# Minibinder substitutions against an Acholeplasmataceae restriction endonuclease

The target is a restriction endonuclease, or possibly one domain of it, from an Acholeplasmataceae bacterium.

Target sequence: MMDIIKKDKNLPLKLIKDLPVLPRPYARDIYLFSTHVAGTSHAEGIDGIVRGLKEGDELRFLREPENMHDELAIAVITKKDEKIGYVPRFDNPVFARLLDAGKLLFGKIKAMSKIGNWHKIEIDIYLRD

Starting minibinder: DSNEFLARFILDELNRIAAYDAAAEAGDEELRAALNAEQYSNPKRRRKKRKLYMRLLRIFSRQ

Predicted complex (target, then binder):
Amino acid sequence: MMDIIKKDKNLPLKLIKDLPVLPRPYARDIYLFSTHVAGTSHAEGIDGIVRGLKEGDELRFLREPENMHDELAIAVITKKDEKIGYVPRFDNPVFARLLDAGKLLFGKIKAMSKIGNWHKIEIDIYLRD
Amino acid sequence: DSNEFLARFILDELNRIAAYDAAAEAGDEELRAALNAEQYSNPKRRRKKRKLYMRLLRIFSRQ
């Protein structure tokens, strides 16, 4: 409609548009919960995987509704598509329902340590809204 | 509406936590066991879940 304005009250149409550019929905990351990754001792190649991880690394969550041990299972996946374990079963019911409802959840590594052969990987869970 | 479904689920969880708290206050061990004591027996874990569920309810009930 309007291409350019000079001294007009309204912005030029070509640039714009009647007024302010219509904003996209705001995306933000909302902290939800702190937990750890369960079952890291059973992850194949975990020692090598952990050497490539650091605090602040983003983790992806993948539902495993066909998991024979827990229909609410949520696998924790690195950016390299490596499964390092699961959201603890005690914590997973609400997060499984959020994921199944199409909500965008992700994790961030909060801390890592090794206790004996167990890799303790602490994470924060976020909602991208 | 998925947000409505989520809000109902979360509200039900909060109501179960509240019922557990009331049973604990009254010393009613049979009622606490019936309310899934495994899930809610640890007070710190119960409070942490309550905070999470209150946060989620605010997000999904009405913006």

All structures and binding outcomes here come from computation, and none has been measured.

Mutant 1. L52E replaces a leucine in the binder's third helix that rests against target L32, F33 and F95. The predicted effect is strongly negative, and the starting design remains the running best. No reliable bound arrangement emerges, probably because a carboxylate is costly to bury among nonpolar side chains.

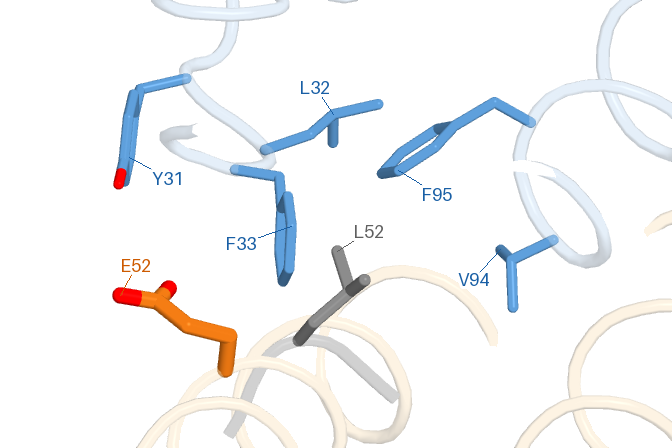
L52E near target L32, F33 and F95, with the old side chain gray, the new one orange and target residues blue. These views use one predicted model apiece and draw its polar contacts as dashes; the text counts only contacts that most of the models share.

Mutant 2. E38R reverses the charge of a binder loop residue that only grazes target F90. Predicted binding is essentially unchanged, so the substitution is not kept. The arginine is just as peripheral, which may explain why the charge matters so little.

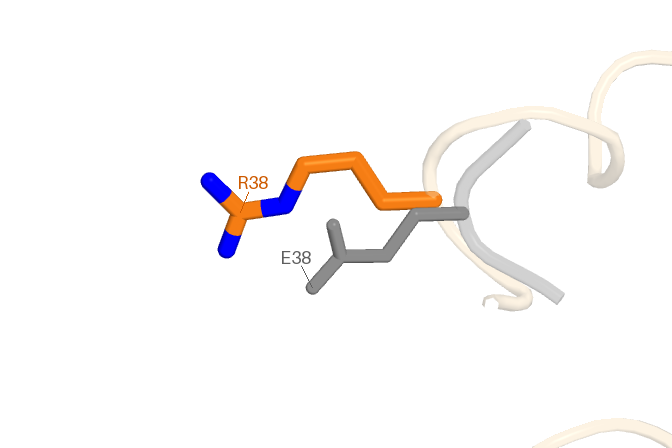
E38R, with no target residue near enough to draw.

Mutant 3. E38R is combined with Q39R and K49Y. Binder loop residues E38 and Q39 only brush target F90, while K49, in helix 3, hydrogen-bonds to its backbone. The set is predicted to strengthen binding and becomes the running best. Both arginines now lie against target F90, and R39 also bonds to that backbone and touches target P93. Binder Y49 keeps the lysine's hydrogen bond, adds one to target D91 and packs against target F33 and D91. The fuller contact plausibly helps, though this mutant cannot apportion the credit.

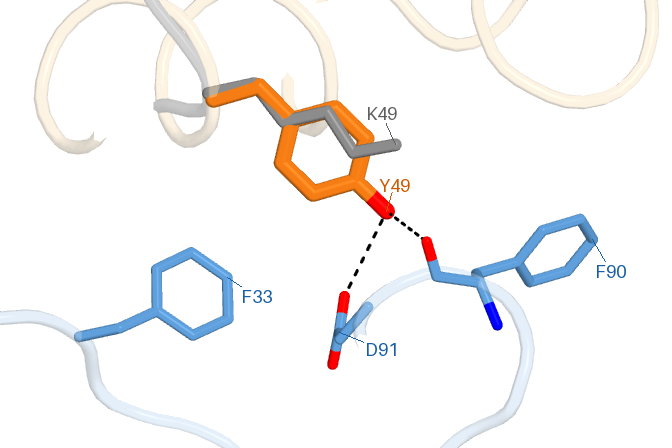
K49Y beside target F33, F90 and D91.

Mutant 4. Y49H, Y53I and R55I all alter helix 3. Binder Y49 engages target F33, F90 and D91, Y53 covers target V94, and R55 lies along target Y31 and L32, bonding to the L32 backbone. The combination is computed to be unfavorable and is dropped. The histidine retains target F33 and D91 but loses the F90 bond, and both isoleucines hardly reach the target. Any of these losses could contribute.

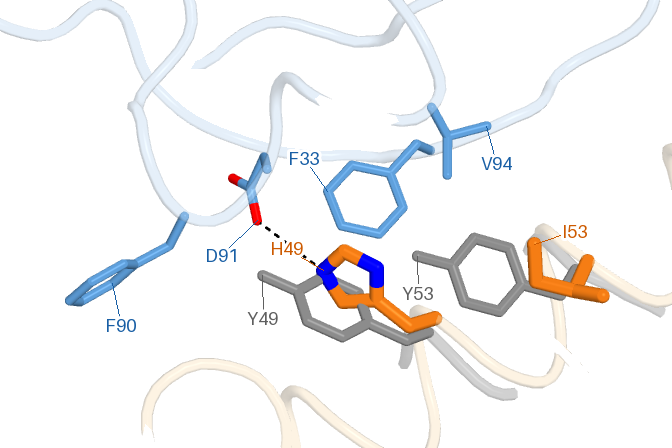
Y49H and Y53I with target F33, F90, D91 and V94.

Mutant 5. R39Q restores the original glutamine where the binder's arginine contacts target F90 and P93. The predicted effect is neutral, and the running best keeps R39. The glutamine makes only glancing contact, so the arginine's interactions appear dispensable. Since E38R alone was also neutral, K49Y is the likeliest source of the gain in mutant 3.

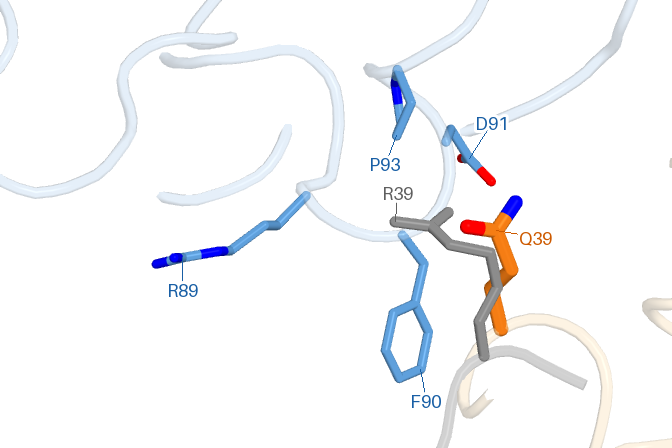
R39Q near target R89, F90, D91 and P93.

Mutant 6. N3Y, R45L and L56I are made together. Binder N3, in helix 1, hydrogen-bonds to target K103; in helix 3, R45 leans on target F90 and L56 on target L32 and L98. Predicted stability hardly moves, and none is retained. Binder Y3 and L45 make no lasting contact, and L6 slips from target R97, A101 and K103. Binder I56 keeps target L98 and, along with I10, picks up target V94. The lost contacts may be minor, or offset by the new packing.

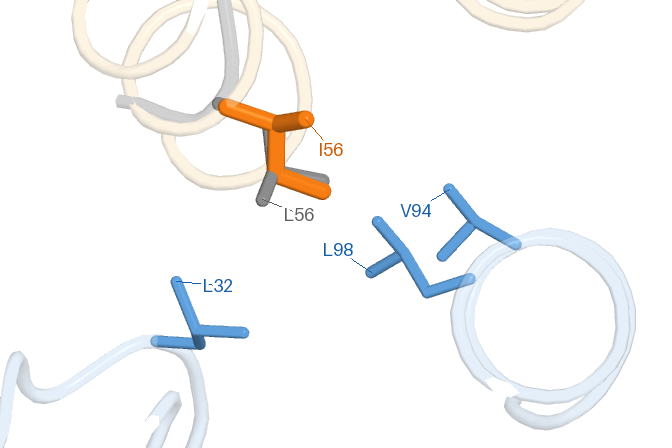
L56I among target L32, V94 and L98.

Mutant 7. L6I changes the shape of a binder helix 1 residue that sits against target R97, L98, A101 and K103. The computed outcome is about the same, so leucine stays. Isoleucine keeps every partner but target R97, suggesting that a similarly sized aliphatic side chain suffices.

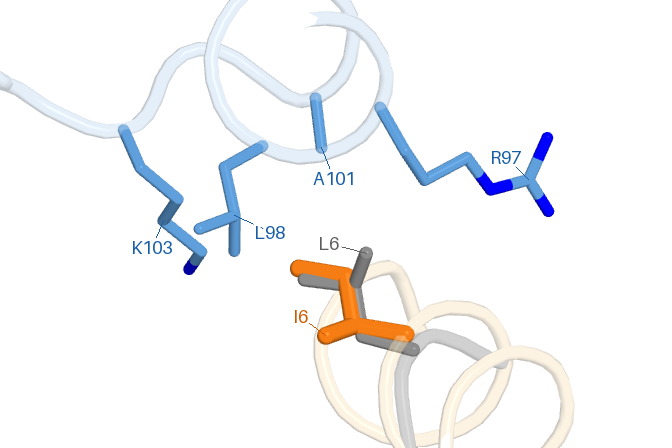
L6I with target R97, L98, A101 and K103.

Mutant 8. L56Q puts an amide in place of the binder leucine that touches target L32 and L98. It is predicted to destabilize the complex severely and is discarded. The model finds no dependable docking position. Given that isoleucine was tolerated, the likely problem is a polar group stranded between two target leucines without hydrogen-bond partners.

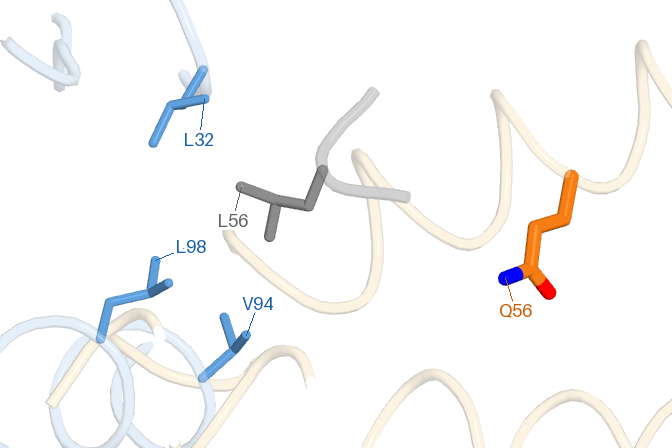
L56Q, superimposed on the earlier design, with target L32, V94 and L98.

Mutant 9. L6V, L52Y and F60M alter three hydrophobic binder residues. L6 touches target R97, L98, A101 and K103, L52 meets target L32, F33 and F95, and F60, in helix 3, rests on target L98 and K103. The mutant is predicted to weaken binding greatly and is set aside. Binder Y52 keeps the leucine's partners and adds target V94, but V6 holds only target L98, which M60 scarcely reaches. Thinner packing around target L98 or crowding by the tyrosine could outweigh small contact gains elsewhere.

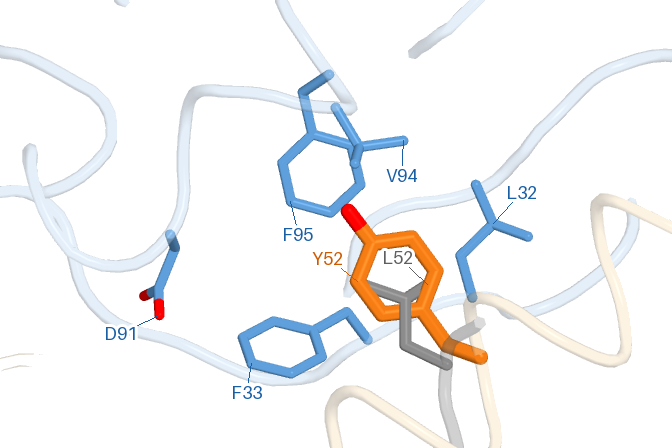
L52Y with target L32, F33, D91, V94 and F95.

Mutant 10. R39F, R45H and Y49Q change three binder residues that contact target F90; R39 also touches target P93, and Y49 target F33 and D91. The predicted effect is negative, leaving the running best in place. Binder F39 has no steady partner, H45 still meets target F90, and Q49 keeps only the backbone bond. As R39 was expendable in mutant 5, losing the tyrosine is the more probable cause.

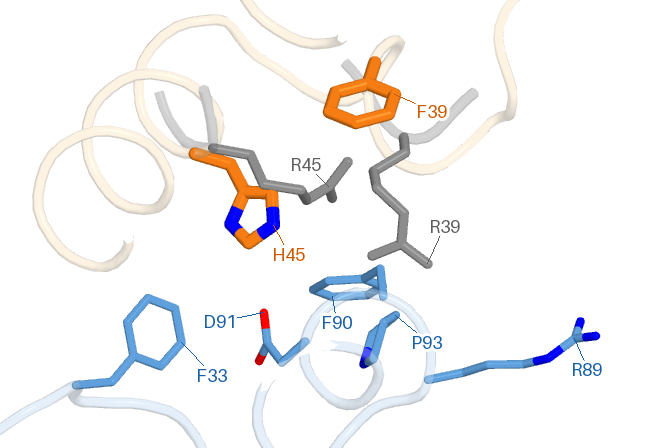
R39F and R45H near target F33, R89, F90, D91 and P93.

Mutant 11. F5L, L52I and F60T come next. Binder F5, in helix 1, skims target R97, L52 contacts target L32, F33 and F95, and F60 covers target L98 and K103. Together they are computed to be highly unfavorable and are not kept. The binder shifts on the target. Its I52 retains the same partners, but L5 and T60 merely graze target A101 and L22, respectively, and binder L6, R39 and Y49 each lose a contact. Removing the F60 ring is a plausible cause, although position 52 changes too, as in mutant 9.

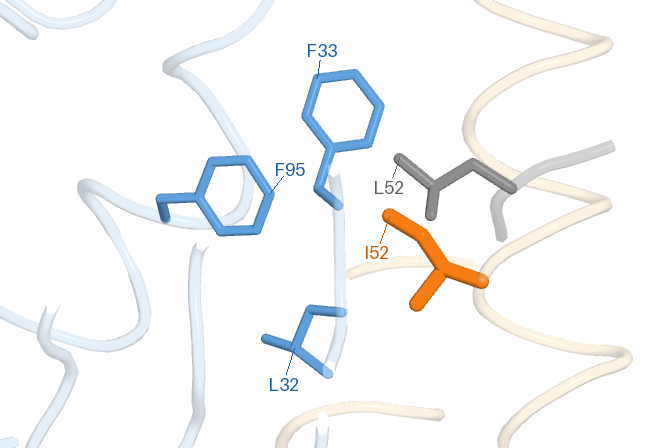
L52I with target L32, F33 and F95, the earlier binder superimposed on the mutant.

Mutant 12. L6F, Y49D and I59T span two helices. Binder L6 lies against target R97, L98, A101 and K103, Y49 engages target F33, F90 and D91, and I59 touches target I30 and L127. The trio is predicted to destabilize the complex and is dropped. Binder F6 loses target K103 and T59 keeps both partners, while D49 forfeits both hydrogen bonds and barely reaches target F33. An aspartate may also be repelled by target D91. A new salt bridge from binder R45 to D91 apparently does not compensate.

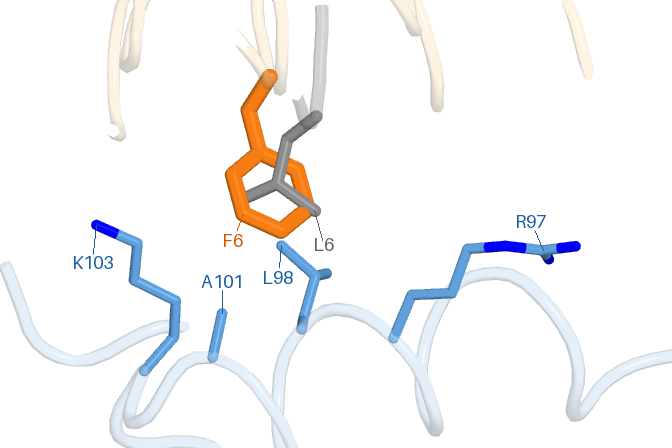
L6F beside target R97, L98, A101 and K103.

Mutant 13. N36G removes the side chain of a binder loop residue with no persistent target contact. The predicted effect is positive, and this becomes the running best. Glycine makes no steady contact either, so the contacts do not explain the gain. Its backbone freedom may let the loop adopt a less strained shape.

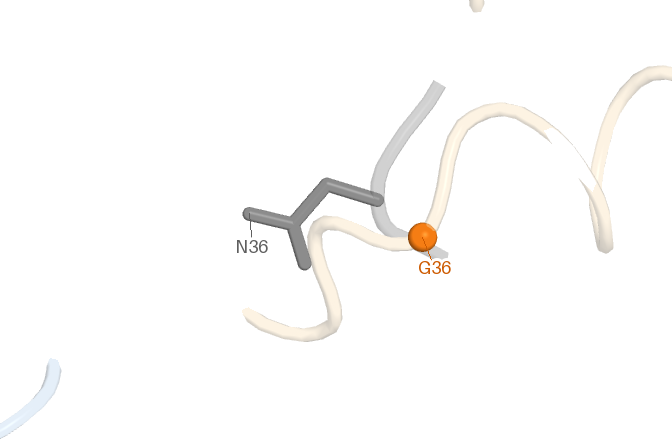
N36G, with no target residue within drawing range.

Mutant 14. F9Y, Y53F and I59V are conservative substitutions. Binder F9, in helix 1, now lies on target P93, V94 and R97, Y53 on target V94, and I59 on target I30 and L127. No appreciable change in binding is predicted, and the running best stands. Binder Y9 gives up target P93, while F53 and V59 keep their partners. These sites seem to tolerate small changes that preserve nonpolar packing.

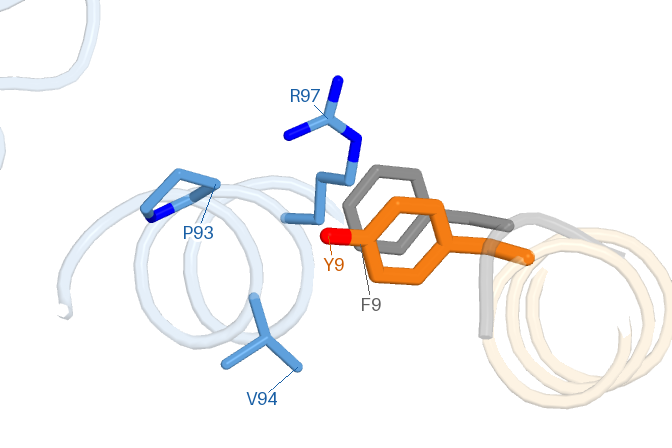
F9Y near target P93, V94 and R97.

Mutant 15. F9Y returns with D1S and R55K. Binder D1, at the N terminus, has no regular partner, F9 contacts target P93, V94 and R97, and R55 packs along target Y31 and L32, bonding to the L32 backbone. This mutant is predicted to stabilize the complex, and all three substitutions enter the running best. Binder S1 stays free, Y9 holds target V94 and R97, and K55 trades the arginine's contacts for a bond to the target Y31 backbone. The contacts offer no clear explanation, and no substitution is tested alone.

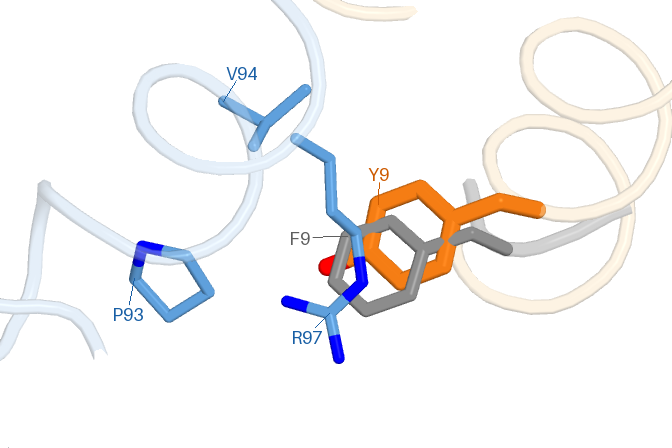
F9Y beside target P93, V94 and R97.

Mutant 16. R45Q, K55W and L56A all fall in helix 3. Binder R45 touches target F90, K55 bonds to the target Y31 backbone, and L56 meets target L32 and L98. Binding is predicted to weaken sharply, so the set is discarded. Binder W55 spreads over target I30, L32 and L127, but Q45 and A56 have no stable contact. Alanine probably leaves a hollow where leucine sat, consistent with the sensitivity seen in mutant 8, though the tryptophan may also contribute.

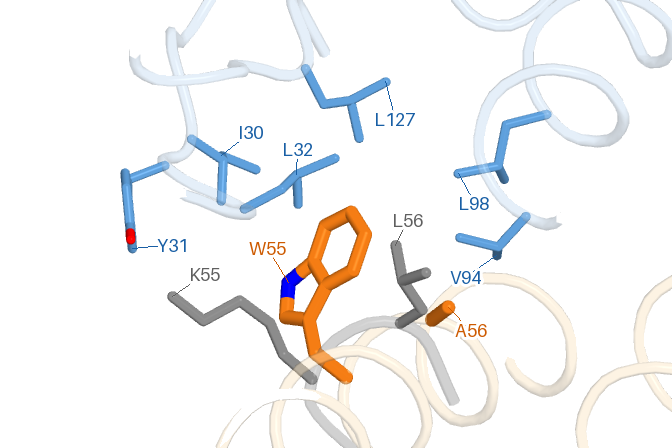
K55W and L56A with target I30, Y31, L32, V94, L98 and L127.

Mutant 17. R39Y, Y49I and F60Y are combined. Binder R39 contacts target F90 and P93, Y49 engages target F33, F90 and D91, and F60 rests on target L98 and K103. The result is computed to be unfavorable and is not carried forward. Binder Y39 packs against target F90 and Y60 keeps both partners, but I49 disengages. Binder R45 gains bonds to target F90 and D91, while R38 nears the like-charged target R89 and I59 loses target L127. Losing Y49 is again a likely contributor.

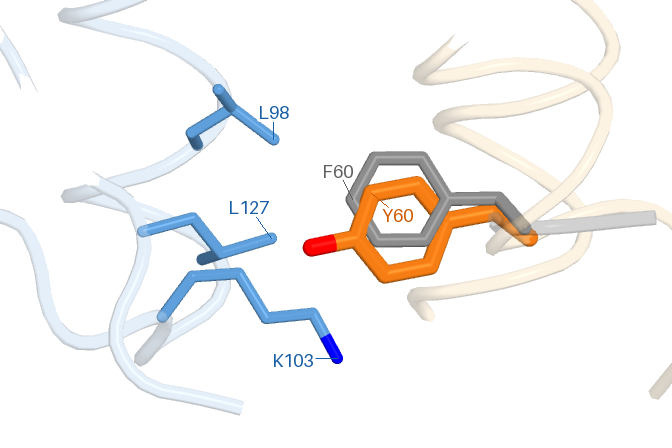
F60Y near target L98, K103 and L127.

Mutant 18. L6W enlarges the binder residue that sits against target R97, L98, A101 and K103. It is predicted to weaken binding, and leucine is retained. Tryptophan keeps the first three partners, but target K103 loses both this contact and its hydrogen bond to binder N3. Binder K55 gains packing on target L32. The ring may be too bulky for a site that accepts leucine or isoleucine.

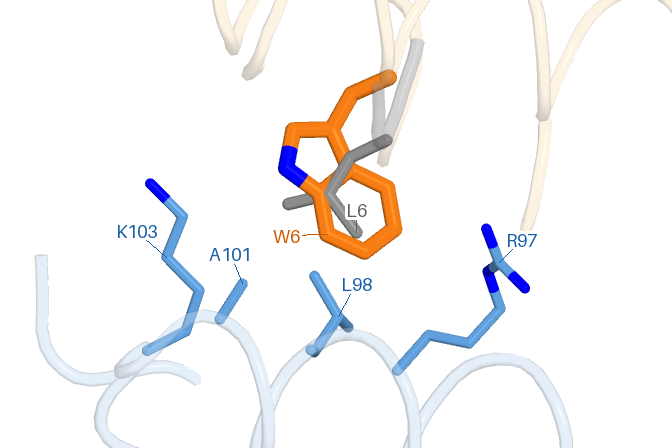
L6W with target R97, L98, A101 and K103.

The overall best is mutant 15, which carries D1S, F9Y, N36G, E38R, Q39R, K49Y and R55K. It is predicted to bind much more strongly than the starting design, with a confidently modelled interface.

Final minibinder: SSNEFLARYILDELNRIAAYDAAAEAGDEELRAALGARRYSNPKRRRKYRKLYMKLLRIFSRQ

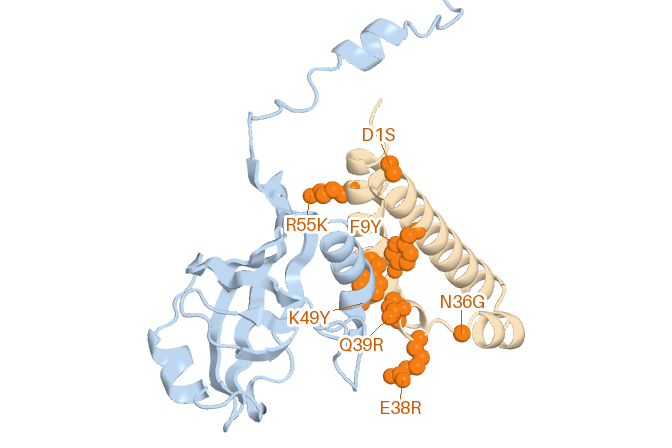
The final complex, with the target pale blue, the binder pale orange and side chains that differ from the start shown as orange spheres.

The predictions favor a binder that covers the target's hydrophobic patch of L32, F33, V94, F95 and L98 with well-fitting nonpolar side chains. That means leucine at binder position 52, leucine or isoleucine at 6 and 56, and probably an aromatic ring at 60. Tyrosine is preferred at binder position 49, where it can pack on target F33 while hydrogen-bonding to target D91 and the F90 backbone; every mutant that removes it fares worse, though always alongside other changes.

Around this core, the predictions accept phenylalanine or tyrosine at binder positions 9 and 53 and isoleucine or valine at 59. They favor glycine at 36, and the best design has a lysine at 55 that reaches the target backbone. Binder positions 38 and 39 appear forgiving. The clearest things to avoid are a buried charge at 52, a polar side chain at 56 and tryptophan at 6, and shrinking 56 or 60 also looks risky.